# Fitting a nanobody to a cyanobacterial nucleotidyl transferase domain protein

A surface that mixes charged side chains, greasy patches and exposed strand backbone poses a chemical problem: a binder must cover the nonpolar parts while replacing the water it strips from the polar ones. Here that surface belongs to a polymerase nucleotidyl transferase domain-containing protein from Cyanobacteriota, and the binder is a nanobody. All structures and binding outcomes below are computed predictions, not measurements.

Target sequence: MEGSCPPTTSTVAAIRRRKRDQRIVLLRQQASALLMDHPNAHLWLFGSWARGDWDAFSDVDLLAIAPSRGEANRLAEAVLEAGMADDVLALSDQEWQERRTGDDPYWRAIGRDALRLSQP

Starting nanobody: DVQLVESGGGLVQAGGSLRVSCAASGRTFSSYNMGWFRQAPGKEREFVAAILGLNGATYYADSVKGRFTISRDSAKNTVYLQMNSLKPEDTAVYYCAAGGVYGRKYYDHPSFYDYWGQGTQVTVSS

Modelled complex:
């Protein structure tokens, strides 16, 4: 059977992948700019955008991580003020390590799905 | 060491009111999300109310919305839960919790709270 199919670039899956990639590129650019003022801090994307099961109404969920909770809180405030994310979780480096390697299924899922937005 | 201590629980008649308090010691939690959870015998701990550290926004479980009010006095490092129009099904141990989470949708699960009080009993008689 000689059927001609549309190019795969027009499929829903391909379109969704491009939109997610574009969002992540934008988020990484925003993270790079924002983190110039927050030494030793870093940002992670989690939630549906990180997993890939997002929709048009999905929140942008970020983790703001820094050497201390106070520094992480200041980064989280900056992220929200910049309009970069809808929700931000602020943790120290130690708290983040403990949660992502611990036994809590919610934090294990976040740790498994999280995508770093900033350089190491 | 850090402690959260609830107080103000007791026995109250249905339709009555009660205010429970949560005082923090050893650390200031003004920037932390604060929550109230409750647990009735044989049931799992459930979310009641939260007040966010970032913007002071408040959230309530559907079962208490319009009857309960959470508030914070940062100068006293204390969080309150004002409970009005109490029902027998509000009978539970009420727990205060603190978490350093700025999430607007992660306020209702115990896993996002690091510090917990011992609880205070609230009993509502018919």
């Amino acid at each position: 059977m000689e059927g001609s199919c549309p190019p795969t670039t027009s499929t829903v899956a391909a379109i969704r992948r491009r939109k997610r990639d574009q969002r992540i590129v934008l988020l990484r650019q925003q993270a790079s700019a924002l983190l110039m003022d927050h030494p030793n801090a870093h940002l992670w994307l989690f939630g549906s955008w990180a997993r890939g099961d997002w929709d048009a109404f999905s929140d942008v969920d970020l983790l703001a991580i820094a050497p201390s909770r106070g520094e992480a809180n200041r980064l989280a405030e900056a992220v929200l003020e910049a309009g970069m994310a809808d929700d931000v979780l602020a943790l120290s480096d130690q708290e983040w390590q403990e949660r992502r390697t611990g036994d809590d299924p919610y934090w294990r899922a976040i740790g498994r799905d999280a995508l770093r937005l900033s350089q190491p | 060491d850090v402690q959260l201590v609830e107080s103000g629980g007791g026995l109250v008649q249905a339709g009555g009111s009660l205010r429970v308090s949560c005082a923090a010691s050893g650390r200031t939690f003004s920037s932390y999300n604060m929550g109230w959870f409750r647990q009735a015998p044989g049931k799992e701990r459930e979310f009641v109310a939260a007040i966010l550290g970032l913007n002071g926004a408040t959230y309530y479980a559907d079962s208490v919305k319009g009857r309960f009010t959470i508030s914070r006095d940062s100068a006293k490092n204390t969080v309150y839960l004002q409970m009005n129009s109490l029902k027998p099904e509000d009978t539970a141990v009420y727990y205060c919790a603190a978490g350093g989470v700025y999430g607007r949708k992660y306020y209702d699960h115990p896993s996002f709270y690091d510090y917990w009080g011992q609880g205070t009993q609230v009993t509502v008689s018919s």

Numbering is sequential along each chain, with no antibody scheme. Each mutant is built on and compared with the parent, the best design so far.

## H109L+D114Y

Q: What happens when two polar CDR3 residues become leucine and tyrosine?

A: H109L+D114Y is a better predicted binder and becomes the parent. Binder Asp114 forms salt bridges with target Arg69 and Arg99 but sits near the like-charged Glu95. Tyr114 instead hydrogen-bonds to Glu95 and the backbone of target Ala90 and Leu91, while packing against Arg69 and Asn73. Binder Leu109 still rests on target Tyr106, without histidine's hydrogen bond. Relieving repulsion may help, but this mutant cannot separate the changes.

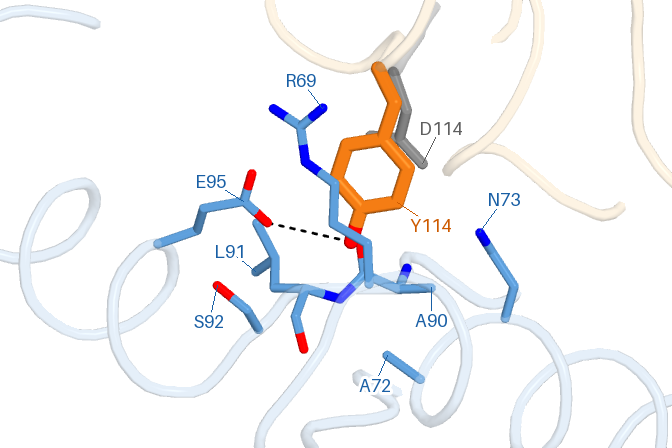
D114Y near target Arg69, Ala90, Leu91 and Glu95, with the old side chain gray, the new one orange and target residues blue. The close-ups each come from a single predicted structure, whose polar contacts are dashed; a bond that most other predictions lack is treated as absent in the text.

## S31T+L109H+F112V+Y114D

Q: What if both changes are reversed, alongside threonine in CDR1 and valine in CDR3?

A: S31T+L109H+F112V+Y114D is a far poorer predicted binder, so the parent stays. The mutant cannot be placed reliably on the target. In the parent, binder Phe112 lies against target Leu89, Tyr106 and Trp107. Removing that ring along with Tyr114 plausibly costs too much packing.

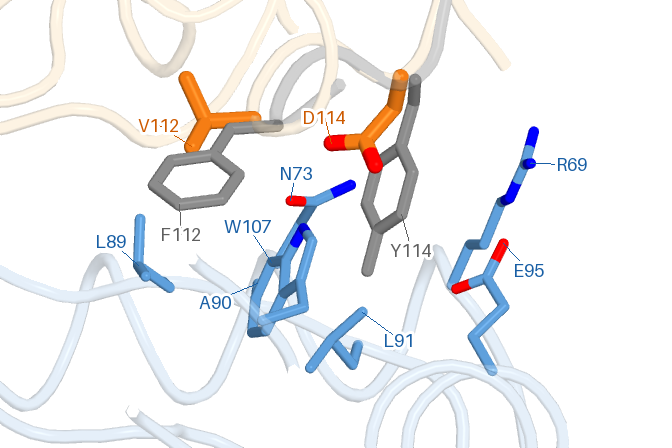
Y114D and F112V overlaid on the parent's pose, near target Arg69, Leu89, Glu95 and Trp107.

## F112I+Y114D

Q: How does isoleucine at binder position 112 fare with aspartate at 114?

A: F112I+Y114D makes a far poorer predicted binder and is dropped. Ile112 reaches only target Trp107, suggesting that a branched chain covers this patch less well than a flat ring. Binder Asp114 regains its salt bridges but again faces target Glu95. Either change could contribute.

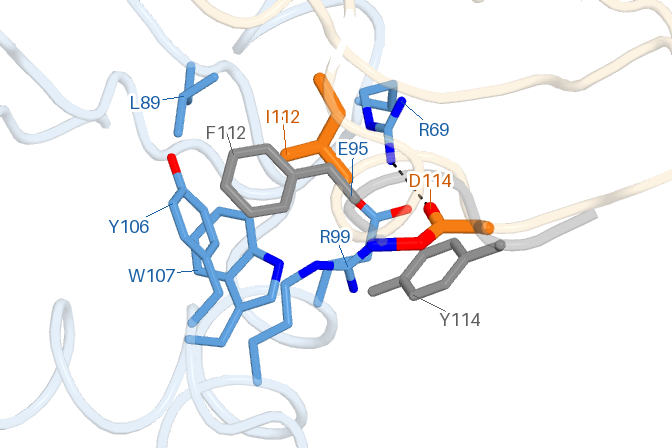
Y114D and F112I, with the parent overlaid on the new pose, near target Arg69, Glu95, Arg99 and Trp107.

## S31Y+Y102F+G103A+L109E

Q: What follows from a CDR1 tyrosine combined with three CDR3 changes?

A: The result of S31Y+Y102F+G103A+L109E is a far poorer predicted binder, and the parent stands. No trustworthy pose emerges, so explanations are tentative. Binder Phe102 lacks the hydroxyl available to Tyr102 for bonding with target Asn73, and Glu109 puts a charge where leucine meets target Tyr106.

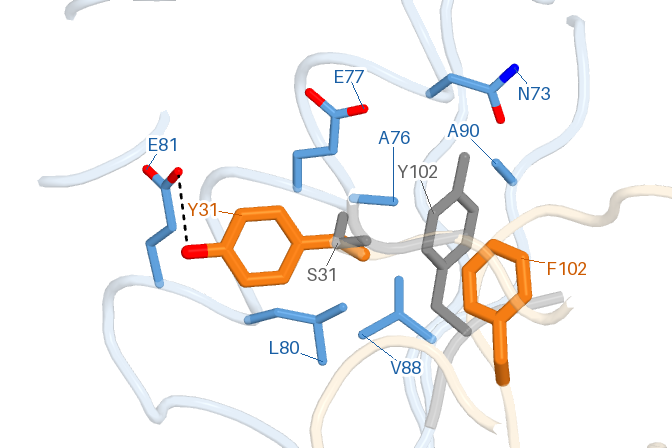
Y102F and S31Y, with target Asn73, Ala76, Glu77 and Leu80.

## V101P+G103P+F112Y+Y115W

Q: How does CDR3 respond to two prolines and two larger aromatics?

A: V101P+G103P+F112Y+Y115W is a far poorer predicted binder and is discarded. Its placement is too uncertain to read contacts from. The prolines flank binder Tyr102, whose backbone pairs with target Val88 in the parent, so they may distort that pairing. The larger rings could also matter.

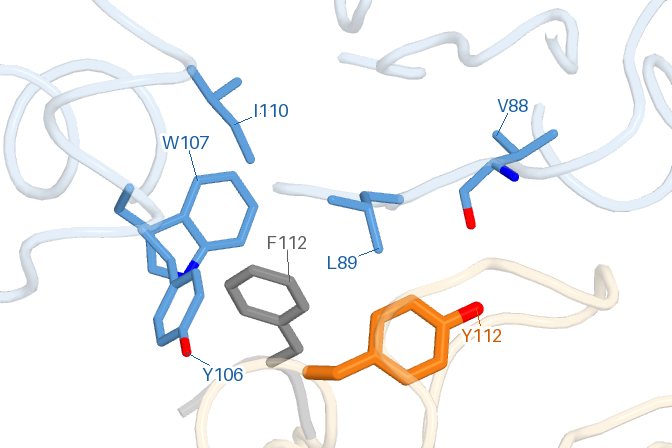
F112Y overlaid on the parent's pose, beside target Leu89, Tyr106, Trp107 and Ile110.

## S31D

Q: What does a negative charge do at binder position 31 in CDR1?

A: S31D gives a better predicted binder and is carried forward. Ser31 only grazes target Glu77, whereas Asp31 makes a backbone hydrogen bond with target Asn73. Binder Tyr32 and Leu54 settle against target Arg69 and Glu77 respectively, although binder Arg27 loses its salt bridge to Glu77. The gain may come from repositioned loops more than from the charge.

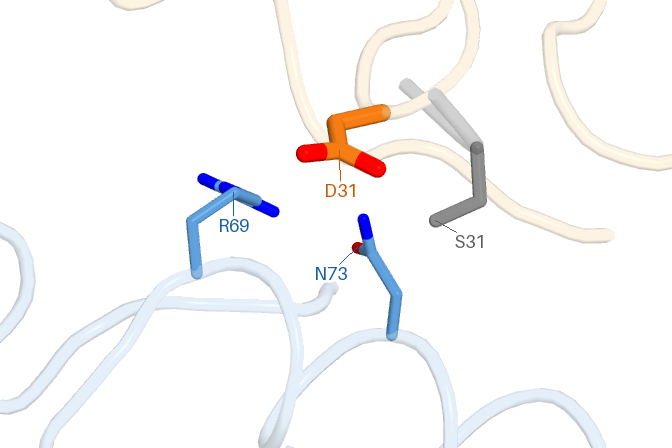
S31D, with the parent overlaid on the new pose, near target Arg69 and Asn73.

## G103R

Q: Binder Gly103 lies near target Asp86 and Asp87. What does arginine do there?

A: With G103R the nanobody is a poorer predicted binder, so glycine stays. Arg103 leans on target Leu80 and makes a backbone hydrogen bond with Asp87, but forms no salt bridge. Meanwhile binder Gly100 loses its backbone bond to target Ala90, and binder Tyr102 its bond to Asn73. Glycine's flexibility may help the loop lie properly.

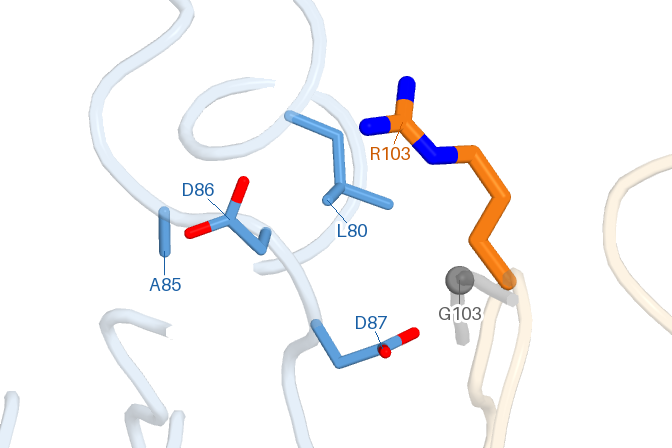
G103R beside target Leu80, Asp86 and Asp87.

## Y32L+Y102R

Q: What if two binder tyrosines become leucine and arginine?

A: Y32L+Y102R is about as good a predicted binder as the parent, which is retained. Leu32 gives up contact with target Arg69. Arg102 trades contacts at target Asn73, Ala76 and Ala90 for a salt bridge to Glu77 and contact with Leu80, keeping its backbone bond to Val88. Gains and losses may cancel.

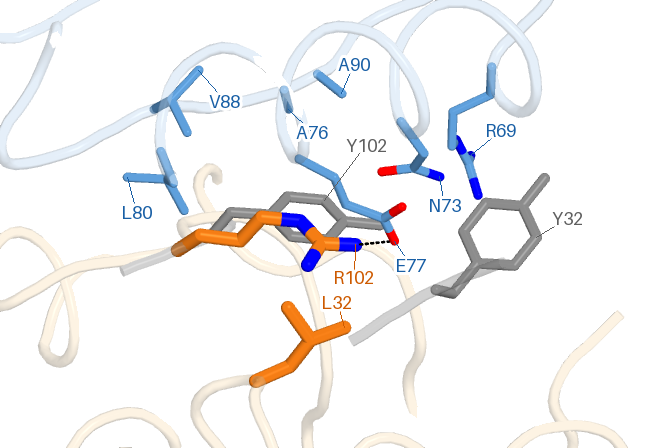
Y102R and Y32L, with target Arg69, Asn73, Glu77, Leu80 and Val88.

## Y114D

Q: What does aspartate at binder position 114 do on its own?

A: Y114D alone yields a poorer predicted binder, so tyrosine remains. Aspartate forms salt bridges with target Arg69 and Arg99, but loses the packing against Leu91 and Glu95 and the hydrogen bond to Ala90's backbone. Binder Tyr115 also loses its bond to Glu95. This isolates tyrosine's advantage and suggests that filling this site matters more than pairing its charges.

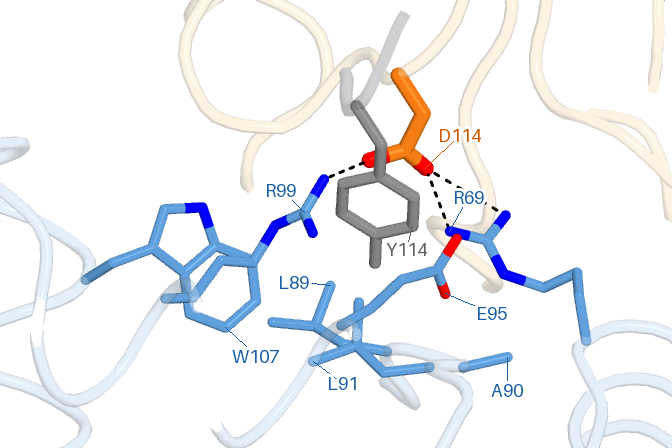
Y114D among target Arg69, Ala90, Leu91, Glu95 and Arg99.

## G100S

Q: What comes of adding a small side chain at binder position 100 in CDR3?

A: G100S is a poorer predicted binder and is not kept. Gly100 pairs backbone to backbone with target Ala90, while Ser100 merely brushes that strand. Binder Tyr114 and Tyr115 also lose their hydrogen bonds to target Ala90 and Glu95. Even serine seems to hinder the close approach.

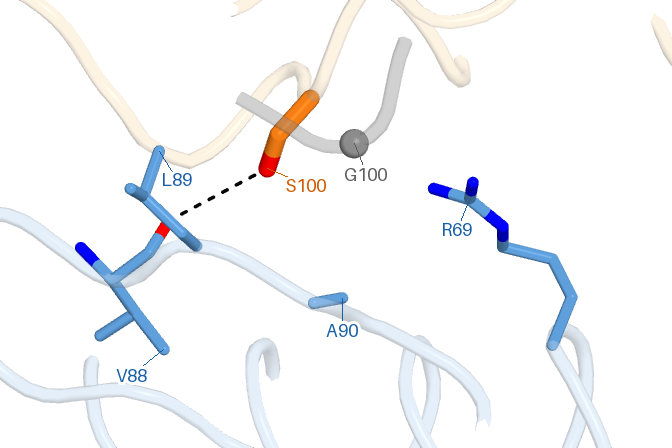
G100S beside target Val88, Leu89 and Ala90.

## L54R+Y102T+Y106F+Y114D

Q: What if CDR2 gains an arginine while three CDR3 tyrosines are replaced?

A: L54R+Y102T+Y106F+Y114D comes out a poorer predicted binder, leaving the parent in place. Binder Thr102 loses the backbone pairing with target Val88. Binder Phe106 still touches target Phe46 and Leu89 but cannot hydrogen-bond to Asp61. Binder Asp114 again neighbors target Glu95, and binder position 54 moves from Glu77 to Leu80. Several losses may add up.

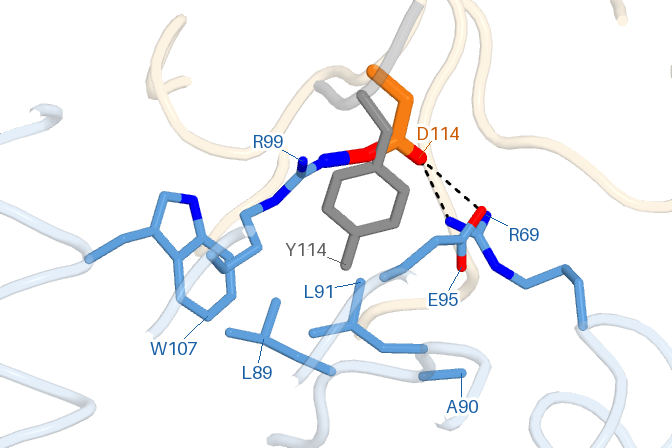
Y114D in this combined mutant, with target Arg69, Glu95 and Arg99.

## N33S

Q: Binder Asn33 in CDR1 makes no lasting target contact. What does serine do there?

A: N33S produces a better predicted binder, the new parent. Ser33 makes no lasting contact either, so its own contacts do not explain the gain. The effect may be indirect: binder Tyr32 gains a hydrogen bond to target Glu95, and binder Leu54 reaches target Asn73.

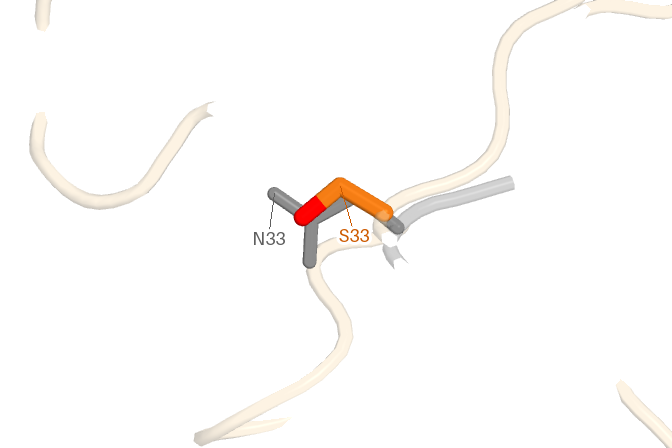
N33S, with no target residue close enough to draw.

## Y32W

Q: How does a larger ring fare at binder position 32?

A: Y32W is neither a better nor a poorer predicted binder, and the parent stays. Trp32 rests on target Arg69 as tyrosine does, but drops the hydrogen bond to Glu95. New packing elsewhere, including binder Tyr102 against target Ala76, may compensate.

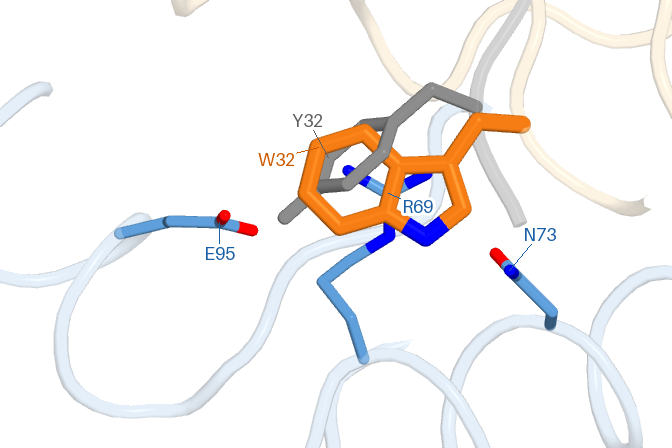
Y32W near target Arg69, Asn73 and Glu95.

## Y114R+Y115R

Q: What happens when arginines replace the two CDR3 tyrosines touching target Glu95?

A: Y114R+Y115R is a far poorer predicted binder and is set aside. There is no dependable pose to inspect. Target Arg69 and Arg99 lie near Glu95, so the added positive charge may be repelled just as the tyrosines' packing and hydrogen bonds are removed.

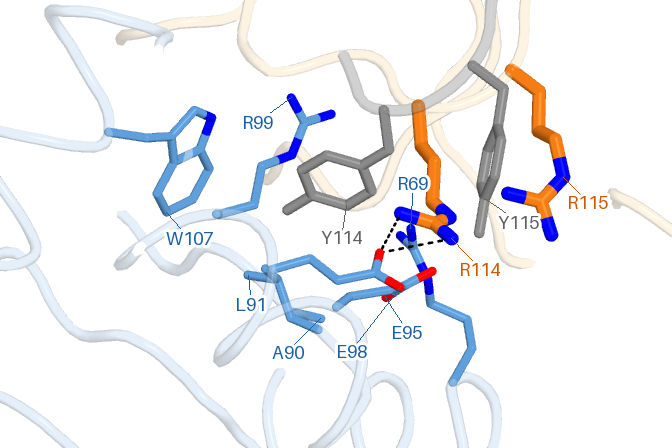
Y114R and Y115R, with target Arg69, Glu95, Glu98 and Arg99.

## Y32E+L54Y+V101L+S111H

Q: What comes of changing all three CDRs together?

A: Y32E+L54Y+V101L+S111H is a better predicted binder, and all four changes are kept. Binder Glu32 forms a salt bridge with target Arg69, which tyrosine only packs against. Binder Tyr54 shifts to target Leu80, while Leu101 touches target Leu89 more lightly than valine does. Binder His111 keeps serine's hydrogen bonds to target Asp104 and Trp107 and adds packing against Asp104. Binder Arg27 gains a salt bridge to target Glu95, though it also approaches the like-charged Arg69. No single change can take the credit.

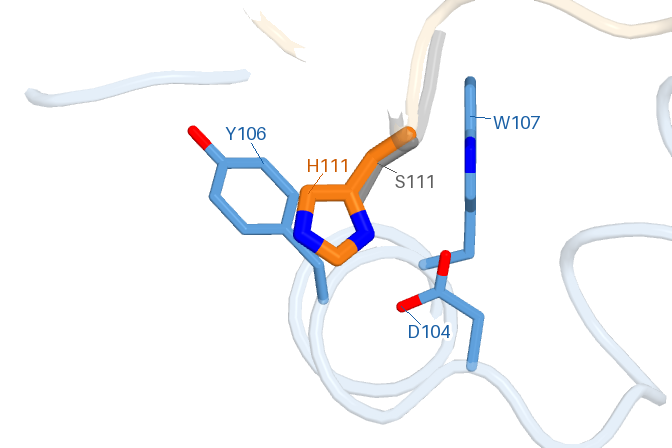
S111H beside target Asp104, Tyr106 and Trp107.

## What the target wants

That last mutant is the best overall. It carries S31D+Y32E+N33S+L54Y+V101L+H109L+S111H+D114Y and is a far better predicted binder than the start, with a confidently modelled interface.

Final nanobody: DVQLVESGGGLVQAGGSLRVSCAASGRTFSDESMGWFRQAPGKEREFVAAILGYNGATYYADSVKGRFTISRDSAKNTVYLQMNSLKPEDTAVYYCAAGGLYGRKYYDLPHFYYYWGQGTQVTVSS

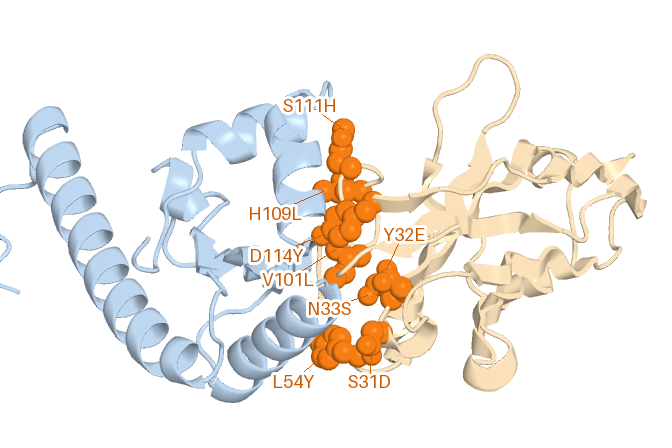
The final complex, with the target pale blue, the binder pale orange and side chains that differ from the start as orange spheres.

The predictions favor a CDR3 lying close along the target's strand, with binder Gly100 and Tyr102 pairing with the backbone of target Ala90 and Val88. Glycine is preferred at binder positions 100 and 103, while arginine at 102 is tolerated alongside Y32L.

They also favor aromatic side chains beside that strand. Binder Tyr114, against target Leu91 and Glu95, has the clearest support. Evidence for binder Phe112 on the patch around target Trp107, binder Tyr106 at target Phe46 and Asp61, and binder Tyr115 at target Glu95 comes only from combined changes. Binder Lys105 pairs with target Asp59 and Asp61, though it is never varied. Around this core, the favored combination offers an acid at binder position 32, a tyrosine at 54 and a hydrogen-bonding residue at 111.

The predictions disfavor aspartate at binder position 114, paired arginines at 114 and 115, and combinations that remove the ring at 112 or put prolines around 102. A new salt bridge appears to be a poor trade here when it costs close packing and hydrogen bonds to the target's backbone.